Fitting a nanobody to an acidic, partly nonpolar site on a BRO family protein

The site on this BRO family protein from Eubacteriales posed a mixed chemical problem. Across a short helix and its neighbouring strands and loops, acidic side chains lay among aromatic and aliphatic ones, so a binder had to cover nonpolar surface without leaving carboxylates short of partners. The binder was a nanobody, numbered here sequentially along its chain, as is the target. All structures and effects on binding were computed, and none was measured.

Target sequence: MSNIEQYNSDIFGKIKNINEYGQEFWYARELAKILEYTKWGNFKKVIDKAKEASNNSDIDVLDHYADVSKMVQLGSGSERKIEDIMLSRYACYIIVQNADSRKKVVALGRGSCFIFNY

Starting nanobody: QVQLVESGGGLVQAGGSLRLSCAASRRNPLIQYMAWFRQAPGKEREFVAKIDLGDGSTTYGDSVKGRFTISRDKGKNTVYLQMDSLKPEDTAVYYCAAGADIYWTGGDPKNAYWGQGTQVTVSS

Folding the sequences together gives this model.
């Protein structure tokens, strides 16, 4: 209970990004960390389910899920390109709904207010 | 859904100039670049130019550097490709693309919106 309270809505707000047009988005790798996924492949499967659910609702997937590359620093000072996904607020909500409910933070995130910023 | 519509294609003499336009029907919060590609008959699609919608930086394919210029009109969700010193080898269908990956310059544009294309024909 107390550890879960330390994961409150503040954590979701801290991983929010704003583009130059003032529009919000999230990176899937950061959302995976909050949702306690340690293997990217497992989290990508959750995202695939969310995309499928979005398609079934006649939602344009490209408006909500966008594959990107990120540059990360290596210990040697060089950079490596890794894959990530840019997510809309809607996509984050659908991802949480399709995530493994046995994870405590996922169960709390399904309250929806965590992601939708009330 | 974002729709991309190209215009400005046509027939032009070698050495001439042509300006292509690509209008996006609306903004999409995840679109971070717009780009031009081209495809001649029997050839693979070739990267032409890309503009980063965040900082305005541009990237060009080697075969068009110094001759083509990509630019944009923020107010109209429109990008342009100014094509100067045209050669018969520039003959192709030119496609507009828009997507999120600002590092993407390859021929595999899976995560992008695409236009229907506009024909450019350069006669000798």
């Amino acid at each position: 209970m107390s550890n879960i309270e330390q994961y409150n809505s503040d954590i979701f707000g801290k991983i929010k990004n704003i583009n130059e047009y003032g529009q919000e988005f999230w990176y899937a790798r950061e959302l995976a960390k909050i949702l306690e996924y340690t293997k990217w492949g497992n989290f990508k499967k959750v995202i695939d389910k969310a995309k499928e659910a979005s398609n079934n609702s006649d939602i344009d997937v490209l408006d909500h899920y966008a594959d990107v590359s990120k540059m990360v620093q290596l210990g040697s000072g060089s950079e490596r390109k890794i894959e990530d996904i840019m997510l809309s607020r809607y996509a984050c909500y659908i991802i949480v709904q399709n995530a493994d409910s046995r994870k405590k933070v996922v169960a709390l995130g399904r309250g929806s207010c965590f992601i939708f910023n009330y | 859904q974002v729709q991309l519509v190209e215009s400005g294609g046509g027939l032009v003499q070698a050495g001439g100039s042509l300006r292509l336009s690509c209008a996006a029907s609306r903004r999409n919060p995840l679109i971070q670049y717009m780009a031009w590609f081209r495809q001649a008959p029997g050839k693979e699609r070739e990267f032409v130019a890309k503009i980063d919608l965040g900082d305005g930086s541009t990237t060009y394919g080697d075969s068009v550097k110094g001759r083509f210029t990509i630019s944009r009109d923020k107010g109209k969700n429109t990008v342009y490709l100014q094509m100067d010193s045209l050669k018969p080898e520039d003959t192709a269908v030119y496609y507009c693309a828009a997507g999120a990956d600002i590092y993407w310059t390859g021929g595999d544009p899976k995560n992008a919106y695409w236009g229907q294309g506009t024909q450019v024909t350069v006669s000798s």

In the starting model, the binder's CDR1 set Leu30 against the target's Asp63, His64, Tyr65, Ala66 and Met86, while Arg26 formed a salt bridge with Asp63. In CDR3, Asp101 and Tyr103 lay along the target strand bearing Ser69, and Tyr113 reached the target's Asp60, Leu62 and Asp63. The framework residues Arg72 and Lys74 paired with the target's Glu20. Each mutation below was made in the nanobody and judged against the working design, the best obtained up to that point.

When Asn28→Ser was applied in CDR1, binding was predicted to strengthen. Asparagine had hydrogen-bonded to the target's Asp63 and packed against it. Serine kept the bond without the packing, and the binder's Arg26 gained a salt bridge to the target's Asp60. A small hydroxyl may have satisfied the carboxylate while letting the loop settle more favourably. This became the working design.

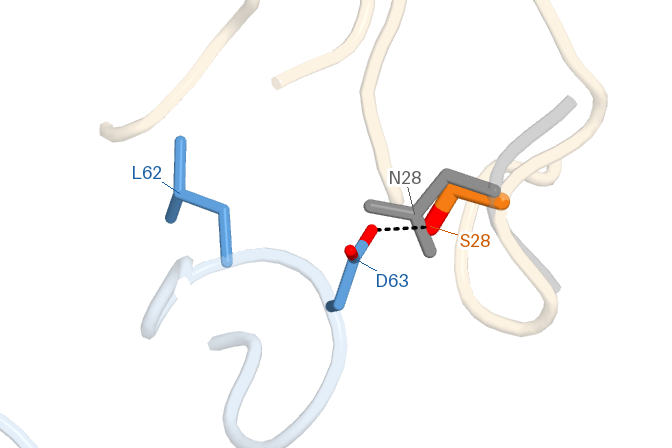
Asn28→Ser beside the target's Leu62 and Asp63, with the old side chain in gray, the new one in orange and target residues in blue. Each close-up shows one of several predicted models, with close polar atoms joined by dashes; the text goes by what most predictions agree on, which may be fewer bonds.

The design combining Ile31→Thr in CDR1 with Gly54→Ser in CDR2 was expected to gain affinity. Position 31 had no stable contact before or after, and position 54 only grazed the target's Glu20 in either form. The contacts did not explain the gain, nor could it be assigned to either mutation. Both were carried forward.

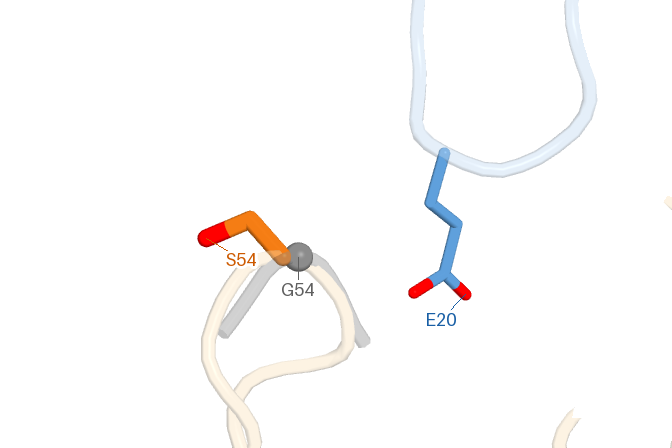
Gly54→Ser near the target's Glu20.

Owing to the reversion Ser28→Asn, the modelled complex weakened sharply. Serine had donated a hydrogen bond to the target's Asp63, whereas the variant could not be placed on the target with confidence. This supported the preference for serine, although the size of the loss was unexplained, since the starting nanobody had accommodated asparagine. Ser28 was kept.

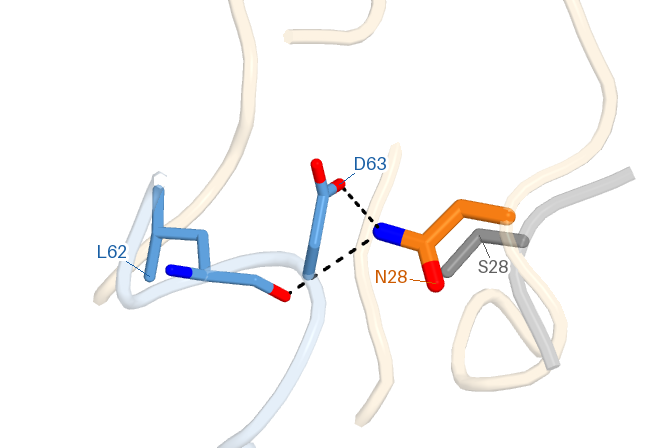
Ser28→Asn with the target's Leu62 and Asp63.

With Leu30→His in CDR1, the binder was predicted to grip the target far less well. Leucine had nestled between the target's Met86 and the stretch from Asp63 to Ala66, and histidine left no reliable binding mode. A flat, polar ring was probably a poor substitute for a branched hydrocarbon in this space, and the mutation was discarded.

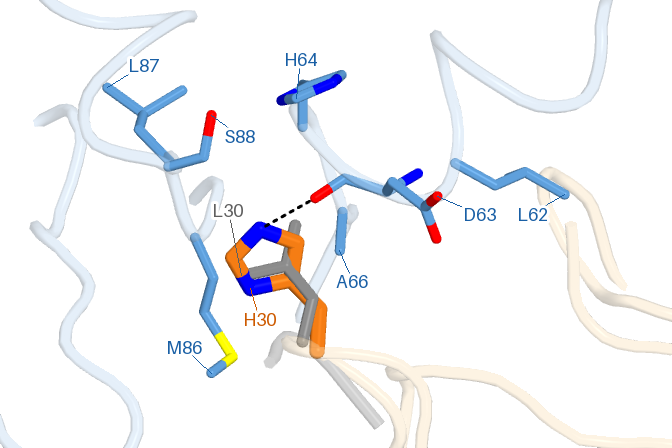
Leu30→His among target residues including Asp63, His64, Ala66 and Met86.

For Arg27→Lys, Pro29→Leu and Gln32→Met in CDR1, together with Thr105→Asn in CDR3, computed affinity fell far below that of the working design. Arg27 had packed against and hydrogen-bonded to the target's Tyr21. Pro29 had rested on the target's Gln23 and made a backbone hydrogen bond to Asn19, Gln32 had lain against Met86, and Thr105 had merely brushed Lys81. No dependable complex emerged. Losing proline's restraint on the backbone may have contributed, but the effects could not be separated, and none of the mutations was kept.

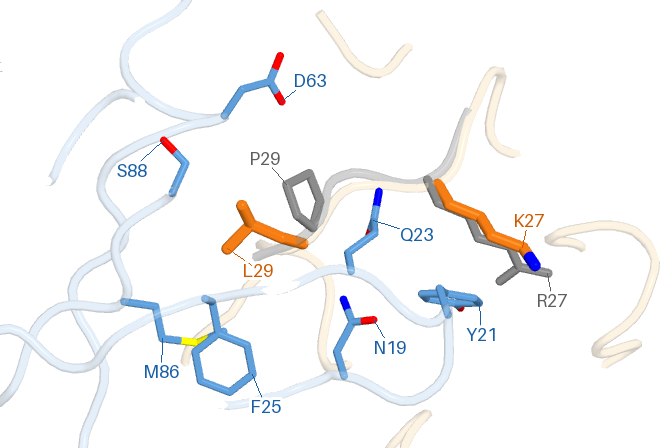
Pro29→Leu and Arg27→Lys near target residues including Asn19, Tyr21 and Gln23.

When Ser28→Asn, Pro29→Glu, Leu30→Arg and Thr105→Leu were applied together, predicted binding weakened greatly. The variant had no well-defined position on the target, and it was rejected. It had replaced the consecutive residues that met the target's Asp63, Asn19 and Met86, and put a charge where leucine had packed. Because Ser28→Asn had been very damaging alone, the result said little about the other mutations.

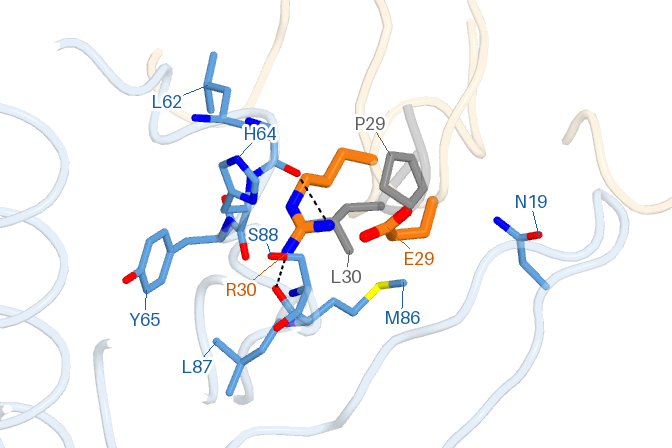
Leu30→Arg and Pro29→Glu near target residues including Asn19, Asp63 and Met86.

The Pro29→Val and Leu30→Ile design was expected to lose much of its affinity. The original pair had spanned the target from Asn19 and Gln23 to Ala66 and Met86, but the new pair gave no credible arrangement and was dropped. Both replacements were nonpolar, so hydrophobicity alone appeared insufficient. Both also branch next to the backbone, which could have altered the loop's shape, though either might have been responsible.

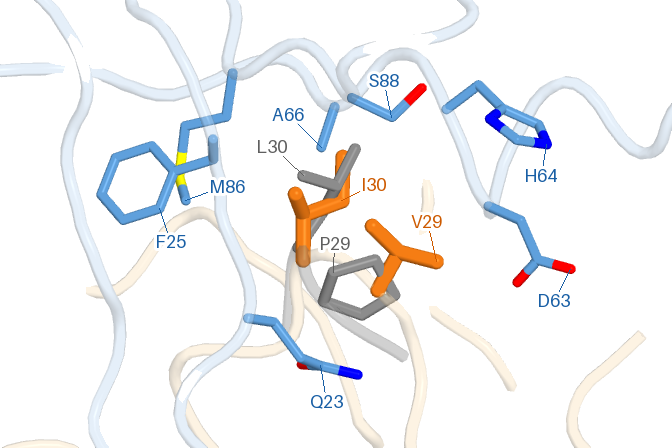
Leu30→Ile and Pro29→Val near target residues including Gln23, Ala66 and Met86.

Owing to the combination of Pro29→Lys, Leu30→Gln, Ser54→Gly and Tyr113→Asn, the complex was computed to be much weaker. Besides exchanging the nonpolar CDR1 pair for polar residues and removing the serine near the target's Glu20, it took away a CDR3 tyrosine that had packed on the target's Leu62 and hydrogen-bonded to Asp60. Its placement was too uncertain to show which loss mattered, and the working design stood.

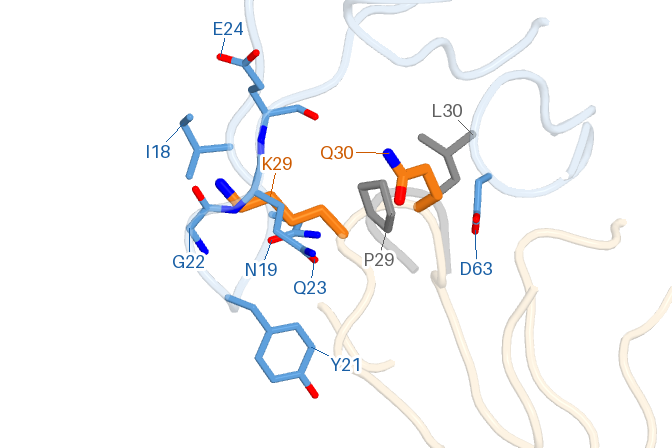
Leu30→Gln and Pro29→Lys laid onto the earlier design's pose, with target residues including Asn19, Gln23 and Asp63.

With Pro109→Ser in CDR3, the modelled grip was about the same. Neither residue held a steady contact. The nearby binder residue Asn111 lost its packing on the target's Leu62 and its hydrogen bond to Asp67, which suggested that these interactions were dispensable. The mutation was not adopted.

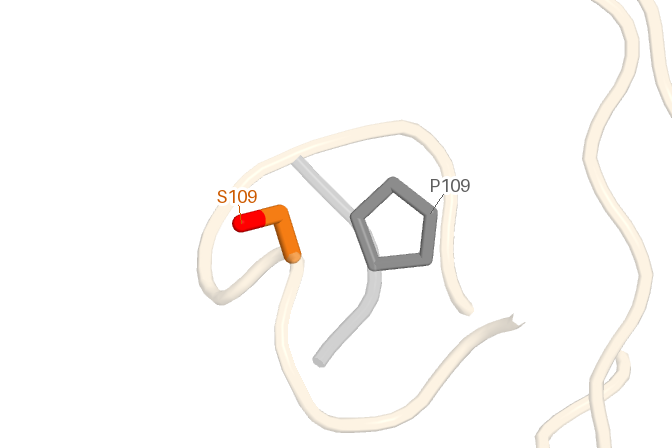
Pro109→Ser, with the old binder laid onto the new pose and no target residue close enough to draw.

For Leu53→Phe in CDR2, predicted affinity was diminished. Leucine had lightly touched the target's Glu20 and Tyr21, whereas phenylalanine only grazed Tyr21. The larger ring thus found no firm aromatic packing, although such faint contacts hardly accounted for the loss. Leu53 was retained.

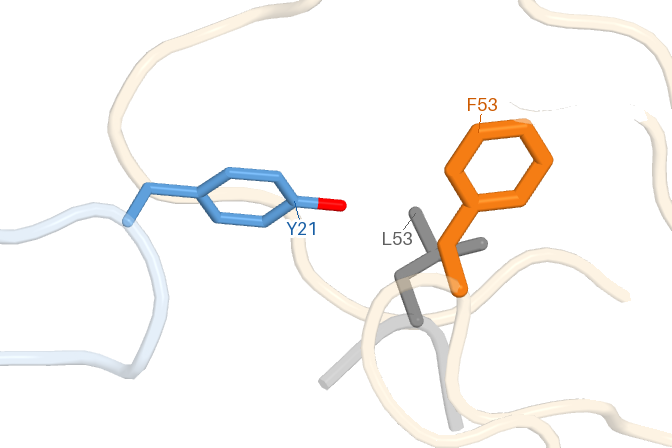
Leu53→Phe near the target's Tyr21, with the old binder laid onto the new pose.

When Asp52→Glu was applied in CDR2, binding was expected to remain much as before. The mutation kept the charge and added a methylene, and neither side chain engaged the target consistently. The working design was left unchanged.

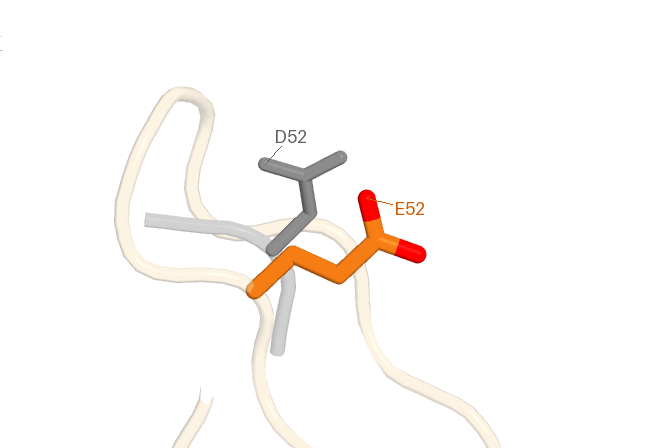
Asp52→Glu, with no target residue close enough to draw.

The design carrying Arg27→Leu, Ser54→Thr, Tyr103→Ile and Tyr113→Gln was predicted to lose affinity heavily. It altered the serine near the target's Glu20 and removed the arginine on Tyr21, the ring on Ser69 and Met71, and the ring on Leu62 whose residue also bonded to Asp60. No trustworthy pose remained. Losing broad side chains across the interface was a plausible cause, but no single mutation could be blamed, and all were discarded.

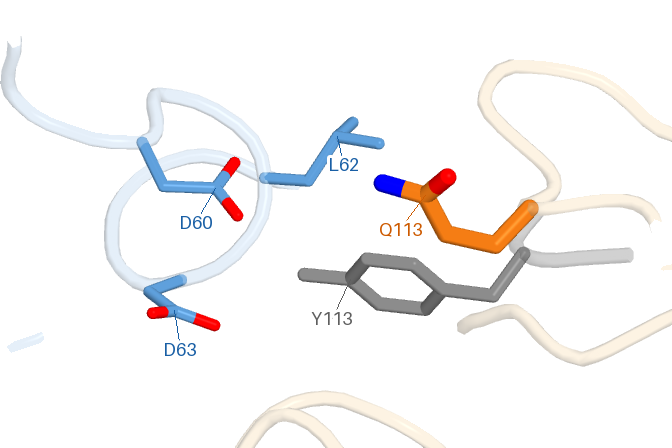
Tyr113→Gln with the target's Asp60, Leu62 and Asp63.

Owing to Tyr33→Phe and Met34→Arg in CDR1, Asp52→Leu in CDR2 and Ala112→Val in CDR3, the modelled complex strengthened. None of these positions contacted the target steadily before or after. The benefit may have been indirect, through loop support or a less negative charge facing an acidic site, but no mutation was tested alone. The whole set entered the working design.

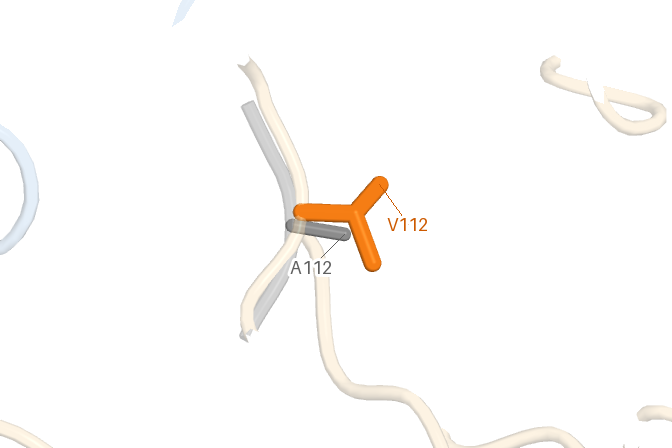
Ala112→Val, with no target residue close enough to draw.

With Pro109→Ser made on this new background, the binder was again predicted to hold the target about equally well. Both residues stayed clear of lasting contact, consistent with a tolerant position outside the interface. Proline was kept.

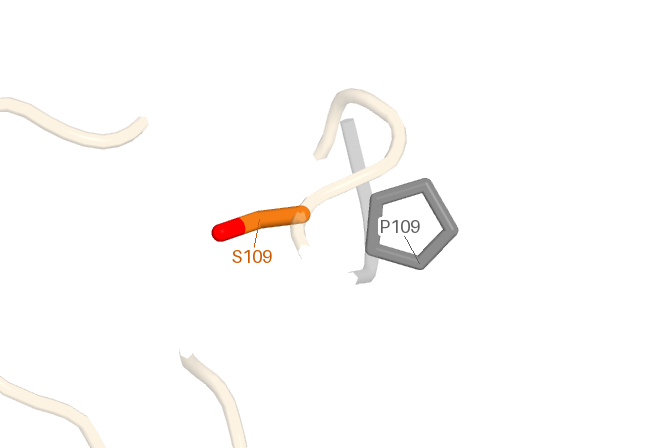
Pro109→Ser on the updated background, with no target residue close enough to draw.

For Leu30→Tyr, computed affinity dropped far below that of the working design. Leucine had packed on the target's Asp63 to Ala66, Met86 and Leu87. Tyrosine reached further, to Phe25 and Ser88, and hydrogen-bonded to the backbone of Glu24, but it lost Tyr65, and the binder's Gln32 came away from Met86. As with histidine, a ring seemed to fit less well than leucine, despite the added contacts. The mutation was rejected.

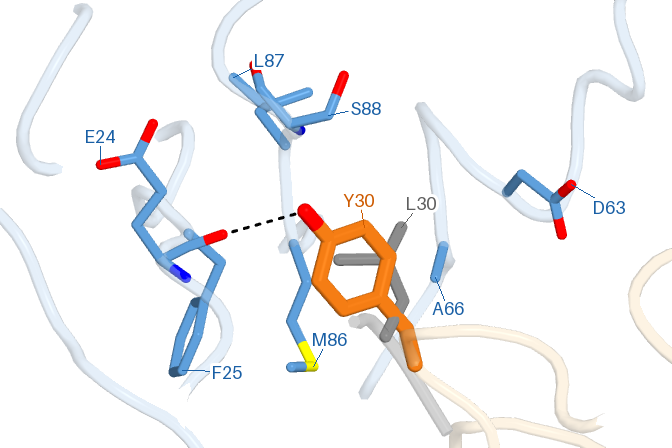
Leu30→Tyr among target residues including Glu24, Phe25, Asp63 and Met86.

The best design overall carried Asn28→Ser, Ile31→Thr, Tyr33→Phe, Met34→Arg, Asp52→Leu, Gly54→Ser and Ala112→Val. It was predicted to bind far better than the starting nanobody, although its interface was modelled with only moderate confidence.

Final nanobody: QVQLVESGGGLVQAGGSLRLSCAASRRSPLTQFRAWFRQAPGKEREFVAKILLSDGSTTYGDSVKGRFTISRDKGKNTVYLQMDSLKPEDTAVYYCAAGADIYWTGGDPKNVYWGQGTQVTVSS

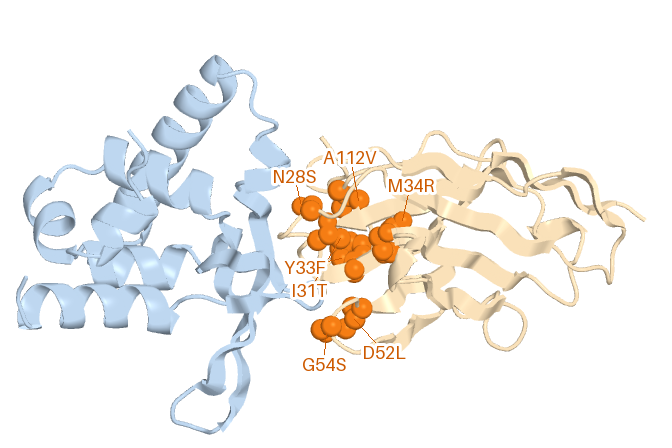
The whole final complex, with the target in pale blue, the binder in pale orange and side chains that differ from the start as orange spheres.

Taken together, the predictions favoured a binder with leucine at position 30, packed between the target's helix and Met86. They favoured serine over asparagine at 28, although its bond to Asp63 was not among the final contacts. In that model the target's Asp63 was met by the positive charge of Arg26 and by hydrogen bonds from Tyr113, which also covered Leu62. The binder's Arg27 and Pro29 held the target's Tyr21, Gln23 and Asn19, Gln32 lay on Met86, and Asp101 and Tyr103 supplied hydrogen bonding and aromatic packing along the strand from Val68 to Met71. These supporting residues were changed only in groups or not at all, so their individual importance remained uncertain. The predictions left room for change outside the interface, as at 52 and 109, but argued against rings at 30, phenylalanine at 53, and replacing several contact residues at once.